# Side-chain swaps in a minibinder against a YtkA-like protein

The target is a YtkA-like domain-containing protein from Hydrogenothermaceae. Its binding site spans several strands and the methionine-rich loops beside them.

Target sequence: MKKLYFLMVFIAGFLAFSCTSKEGFKKELSEGDIKVVITSDQPPHVGINKWKLKIYQNGQTVTDAVVKINGYMPPMPGMPEMSFDYPVKKAGDYYQSDVNLSMGGTWQITITVEKGGKTHKLKFGFNL

Starting binder, 64 residues: PPQMRLSERQLRAVANYLARELRAHPRSEDIRASIRFFYEQYREQMIEKGLDDVLRIFERLLRQ

Structure prediction before any mutation:
């Protein structure tokens, strides 16, 4: 029973990149001792995407980092590459951003976390 | 902060790309959503840059 839940959660996250039981969205990224957990009430979509980012370092909540979000659309036939920087605001123990996904296509997201003189880049992608 | 700025070449390329996509997939709601949202986000930049041809492309696409 418990192993079945683990497998189903893993498969659902792999296939749809959507929430496990709702229309929401959760993405976990790690680089070095930094972990970023992104949540939203909707999967990535064309439009304004409201993302919450919780950041951890060695299991402890991070609220003193500089956080940046970049969205990148690689070039396609007849269309050049495009790159977008999204403002990120601190909101208590998390960060938030209105990520403007301006059109359908391939998106590559880079989260940059600057803390303690170190820079961490965490990446993921999706097609809209 | 203001919406990321696109070049005249990028704006023209997106307009032509979305026109081709809609022609190939005339019933696609995803393509129509891209047309509407991109135009809403970038119409002021198109006006500022005097891109009348690009504006006419989007106006035509939005009527379809």
């Amino acid at each position: 029973m418990k192993k079945l839940y683990f497998l189903m959660v893993f498969i659902a996250g792999f296939l749809a990149f959507s929430c496990t039981s709702k229309e929401g969205f959760k993405k976990e990224l790690s680089e070095g001792d930094i972990k970023v957990v992104i949540t939203s009430d909707q999967p990535p979509h064309v439009g304004i995407n409201k993302w919450k980012l919780k950041i951890y370092q060695n299991g402890q909540t991070v609220t003193d980092a500089v956080v940046k979000i970049n969205g990148y659309m690689p070039p396609m036939p007849g269309m050049p590459e495009m790159s977008f920087d999204y403002p990120v605001k601190k909101a208590g123990d998390y960060y938030q951003s209105d990520v403007n996904l301006s059109m359908g296509g391939t998106w590559q997201i880079t989260i940059t976390v600057e803390k303690g003189g170190k820079t961490h880049k965490l990446k993921f992608g999706f097609n809209l | 902060p203001p919406q990321m700025r696109l070049s005249e070449r990028q704006l023209r390329a997106v307009a032509n790309y979305l026109a081709r996509e809609l022609r190939a997939h005339p019933r696609s709601e995803d393509i129509r959503a891209s047309i509407r949202f991109f135009y809403e986000q970038y119409r002021e930049q198109m006006i500022e840059k005097g891109l009348d041809d690009v504006l006419r492309i989007f106006e035509r696409l939005l009527r379809q």

The binder meets the site with two helices and an N-terminal loop. All structures and effects here come from computational prediction rather than measurement, so real binding may differ. Each step makes one swap in the incumbent, the best design so far.

## The helices and the target's loops

What follows from S to T at position 34, where the serine in helix 2 rests against target M103 and hydrogen bonds to the backbone of target G104?

The variant is predicted to bind far worse, and it has no reliable placement on the target. Threonine keeps the hydroxyl but adds a methyl group, for which there may be no room so near the target's backbone.

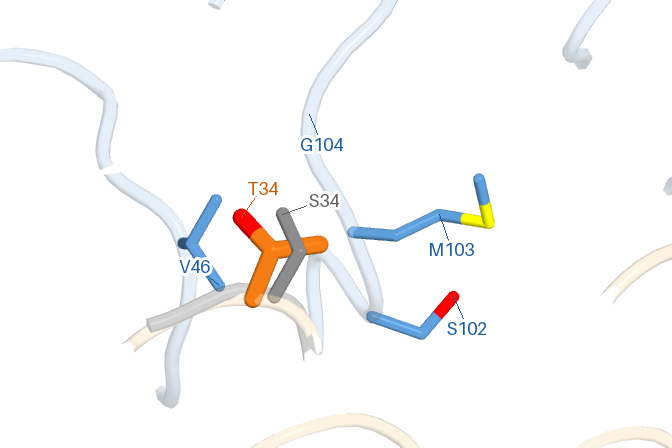
S to T at position 34, overlaid on the earlier pose, with the old side chain gray, the new one orange, and target V46, S102, M103 and G104 blue. Here and below, any dashes link polar atoms that lie close in one sampled model; some don't hold up in repeat predictions, and the text doesn't count them.

In helix 1, binder A13 lies against target P80. How does A to Q at position 13 fare?

Predicted binding is worse. Glutamine still touches P80 but finds no new partner, so it probably brings a flexible, polar group to a spot where a methyl suffices.

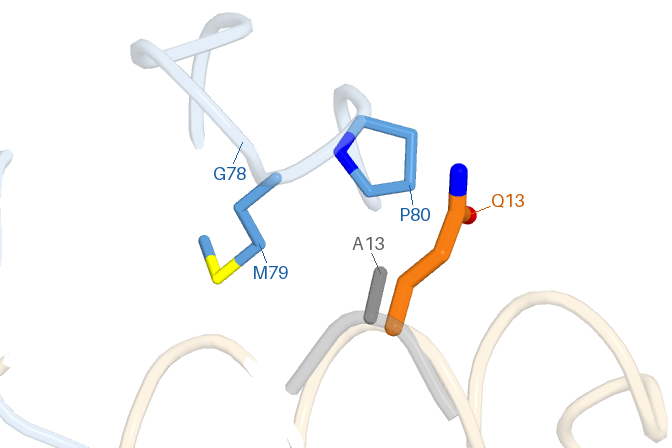
A to Q at position 13, with target G78, M79 and P80.

Binder F38, in helix 2, covers target S102 and M103. What does F to L at position 38 do?

The design is predicted to bind about as well, and the incumbent stays. Leucine keeps those partners and adds target F84, but the pose shifts: binder M4 leaves F84 for target E81, M82 and S83, while binder L6 loses target M82 and F84. The gains and losses may cancel.

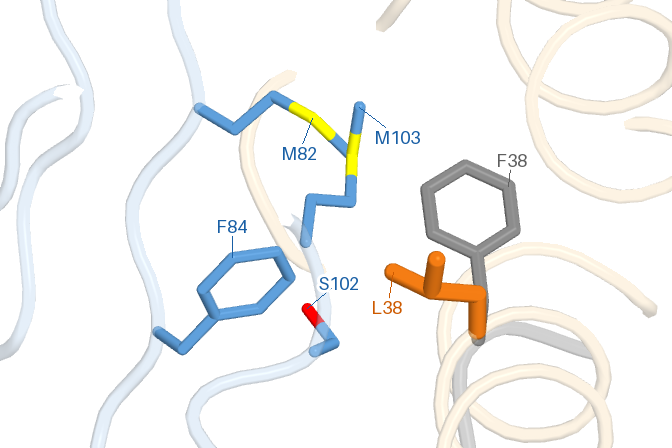
F to L at position 38, with the old binder overlaid on the new pose beside target M82, F84, S102 and M103.

Farther along helix 2, binder Y42 only grazes target F84 and S102. What comes of Y to V at position 42?

This variant is predicted to bind far worse, with no dependable bound arrangement. Such faint contacts do not explain the loss. The ring may support the binder's own fold, and valine, branched next to the backbone, is also a poor helix former.

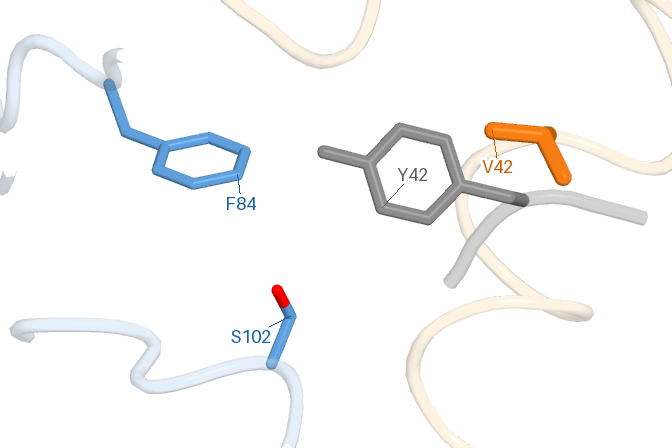
Y to V at position 42, with target F84 and S102.

Binder V14, in helix 1, sits among target M79, M82 and M103. What happens with V to Y at position 14?

Much worse binding is predicted, and the binder's position becomes uncertain. The methionines likely form a hollow that fits a small hydrophobic group but cannot take a bulky ring.

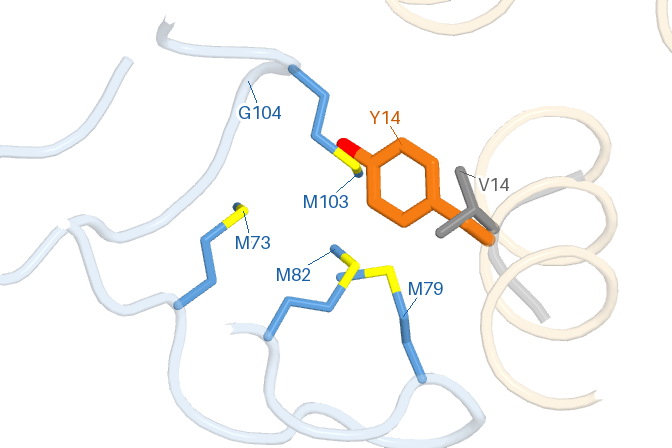
V to Y at position 14, overlaid on the earlier pose, with target M73, M79, M82, M103 and G104.

## The N-terminal loop, helix 2 and the target's strands

In the binder's loop, M4 leans on target F84. How does M to L at position 4 compare?

It is predicted to bind far worse. Leucine still meets F84, so the contacts leave the result unexplained. Its shorter, branched shape may fit this surface less closely.

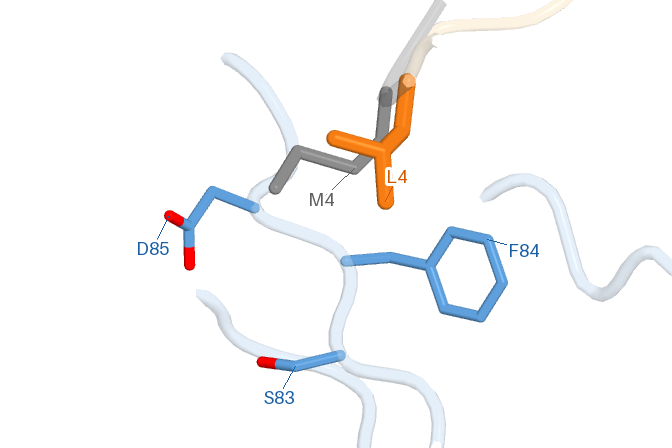
M to L at position 4, with target S83, F84 and D85.

What about Y to H at position 42, where the binder's tyrosine brushes target F84 and S102?

Predicted binding is essentially unchanged, and the swap is not kept. Histidine makes no lasting target contact, though binder Q3 now reaches target P87 and binder M4 reaches target N100. Set beside valine, this suggests that a ring matters more here than touching the target.

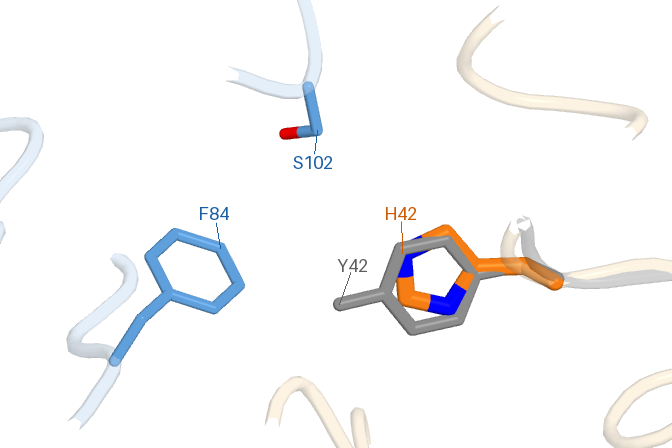
Y to H at position 42, with target F84 and S102.

Binder F37, in helix 2, lies across target V46, G47, I48, N100, L101 and S102. What is the effect of F to Q at position 37?

The result is a design predicted to bind far worse. Glutamine retains only V46 and G47, probably because a slender polar chain cannot cover the patch as a flat, nonpolar ring does.

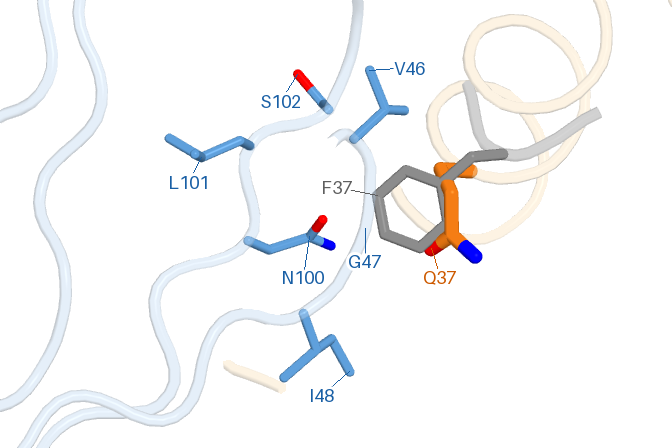
F to Q at position 37, with target V46, G47, I48, N100, L101 and S102.

Back in the loop, where the binder's methionine touches target F84, what does M to F at position 4 bring?

This design is predicted to bind better and becomes the incumbent. Phenylalanine keeps F84 and extends along the strand to target D85 and Y86. A broad ring plausibly suits this aromatic stretch, and the leucine result suggests that hydrophobicity alone is not enough.

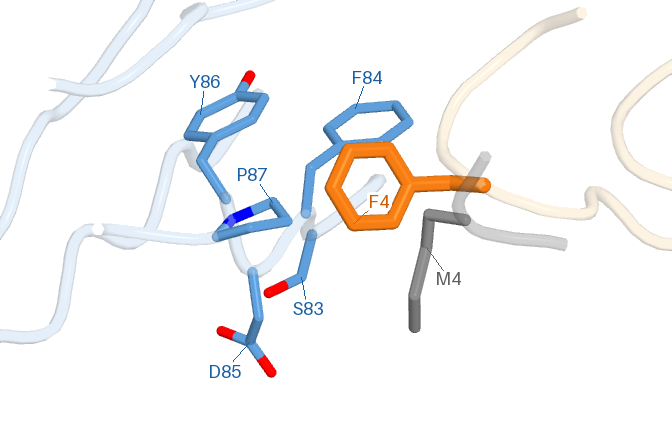
M to F at position 4, with target S83, F84, D85, Y86 and P87.

With binder F4 carried forward, binder F37 contacts target V46, G47, I48, N100 and S102. How does F to V at position 37 turn out?

Binding is predicted to be far worse. Valine reaches only V46. Although nonpolar, it seems too short to span the patch.

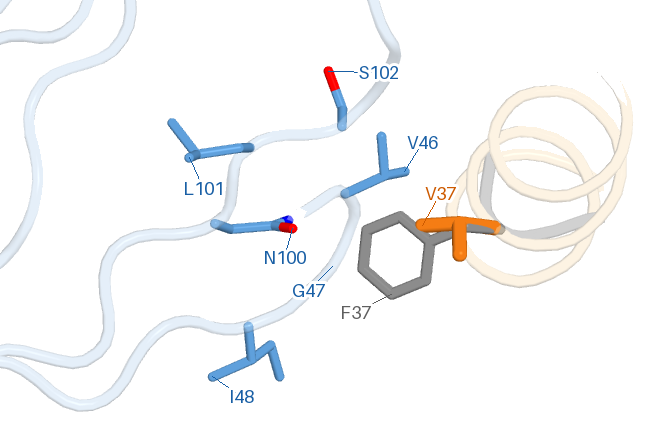
F to V at position 37, with target V46, G47, I48, N100, L101 and S102.

And F to L at position 37, replacing the same ring on the same patch?

It too is predicted to bind far worse, and no trustworthy pose emerges. Leucine is larger than valine and comfortable in a helix, so the missing property is probably the ring's flat breadth.

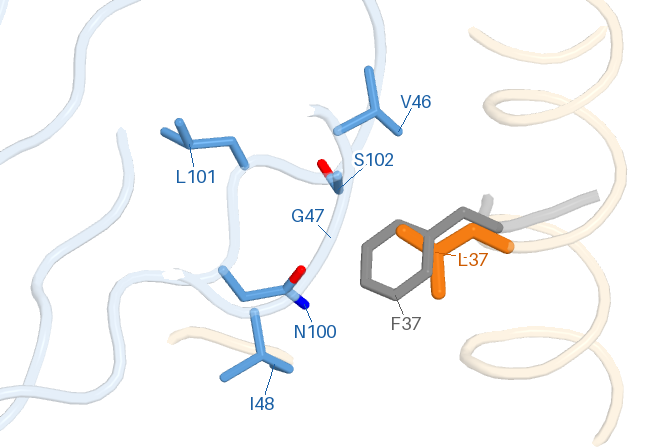
F to L at position 37, with target V46, G47, I48, N100, L101 and S102.

Binder Y42 still makes glancing contact with target F84 and S102. Where does Y to S at position 42 lead?

The prediction is for much worse binding. Serine has no persistent contact with the target, but neither does the tolerated histidine. All the swaps here fit the idea that a ring braces the binder itself, though that remains an inference.

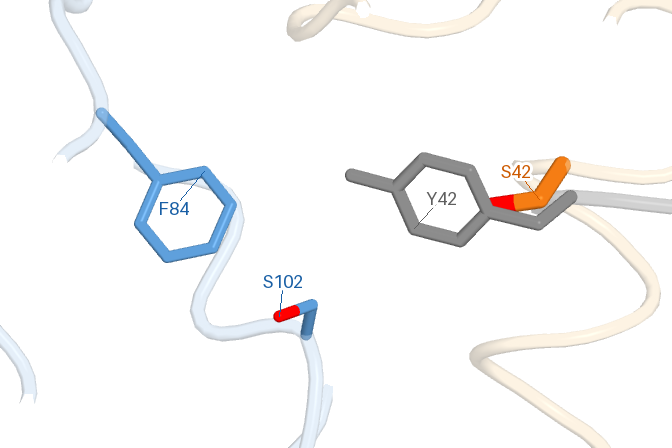
Y to S at position 42, with target F84 and S102.

## Around the methionine loops and neighbouring strands

Binder Y17, in helix 1, nestles against target M76, M79 and M103. What results from Y to F at position 17?

The variant is predicted to bind far worse. Phenylalanine touches the same methionines, so the contacts offer no explanation. Only the hydroxyl is gone, and it may help orient the ring or suit a partly exposed edge.

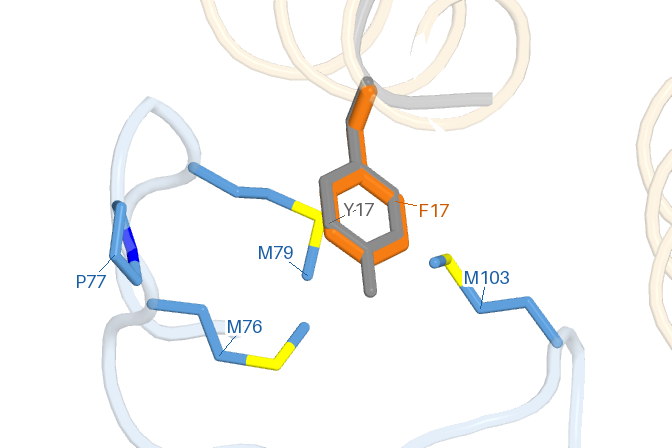
Y to F at position 17, with target M76, P77, M79 and M103.

Early in helix 2, binder D30 has no stable partner on the target. What does D to V at position 30 change?

The design is predicted to bind far better and takes over as incumbent. Valine meets target L128, and binder A33 now settles against target V46. Replacing a charged group with a nonpolar one likely extends the buried surface along the helix.

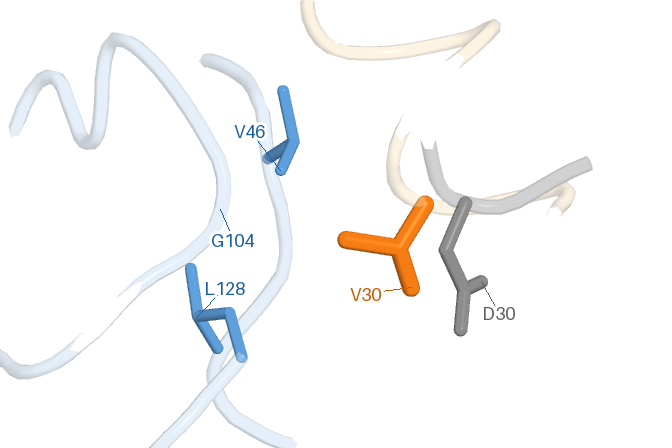
D to V at position 30, with target V46, G104 and L128.

The binder now carries F4 and V30, and its loop residue Q3 makes no consistent target contact. How does Q to G at position 3 fare?

It is predicted to bind about the same, so glutamine stays. Glycine merely skims target S83, F84 and D85, which suggests that this side chain contributes little.

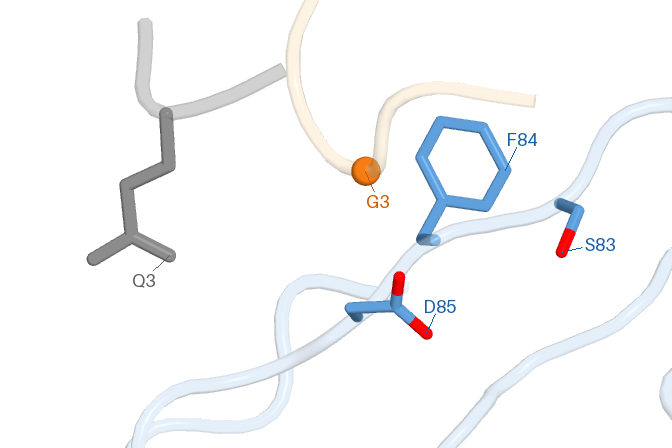
Q to G at position 3, with the old binder overlaid on the new pose beside target S83, F84 and D85.

In this incumbent, binder F37 spans target V46, G47, I48, N100, L101 and S102. What does F to V at position 37 do in this setting?

Worse binding is predicted, though the drop is smaller than before. Valine holds V46, G47 and S102, while binder F38 loses target S102. Binder V30 may steady the helix enough to cushion the loss of the ring without making up for it.

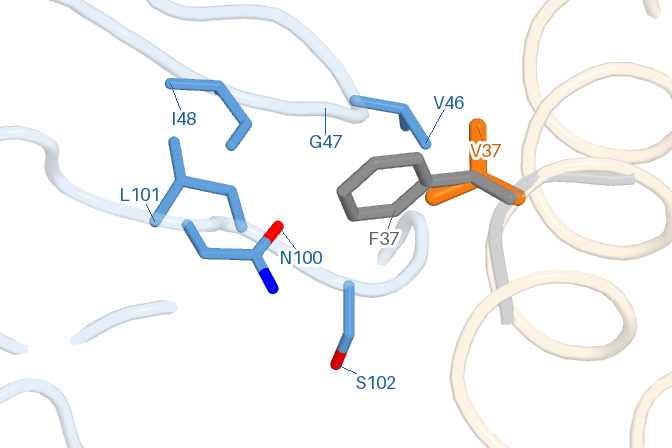
F to V at position 37, with target V46, G47, I48, N100, L101 and S102.

## The whole interface

The best design carries M to F at position 4 and D to V at position 30, and it is predicted to bind far better than the start, with a confidently modelled interface.

Final sequence: PPQFRLSERQLRAVANYLARELRAHPRSEVIRASIRFFYEQYREQMIEKGLDDVLRIFERLLRQ

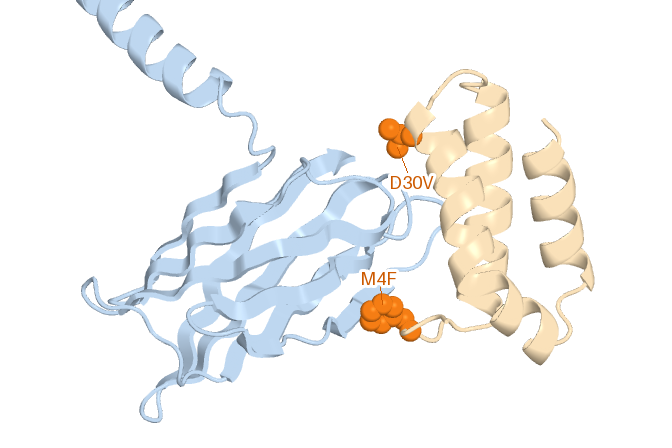
The final complex, with the target pale blue, the binder pale orange, and the changed binder side chains F4 and V30 as orange spheres.

The predictions favor a binder with broad aromatic rings on the target's strands: phenylalanine at position 4 against target F84, D85, Y86 and N100, and phenylalanine at position 37 across target V46 to I48 and N100 to S102. They also favor a nonpolar valine at position 30 beside target L128.

Near the target's loops, they favor small side chains at binder A13, V14 and S34, with tyrosine at position 17 against the methionines. Binder Q10, S34 and Q41 supply modelled hydrogen bonds and L6 adds nonpolar contact, though of these only S34 is tested. Position 38 tolerates leucine and position 3 glycine, while position 42 appears to need a ring.

The swaps to avoid are added bulk at binder positions 13, 14 and 34, leucine at 4, loss of the hydroxyl at 17, and loss of the ring at 37 or 42.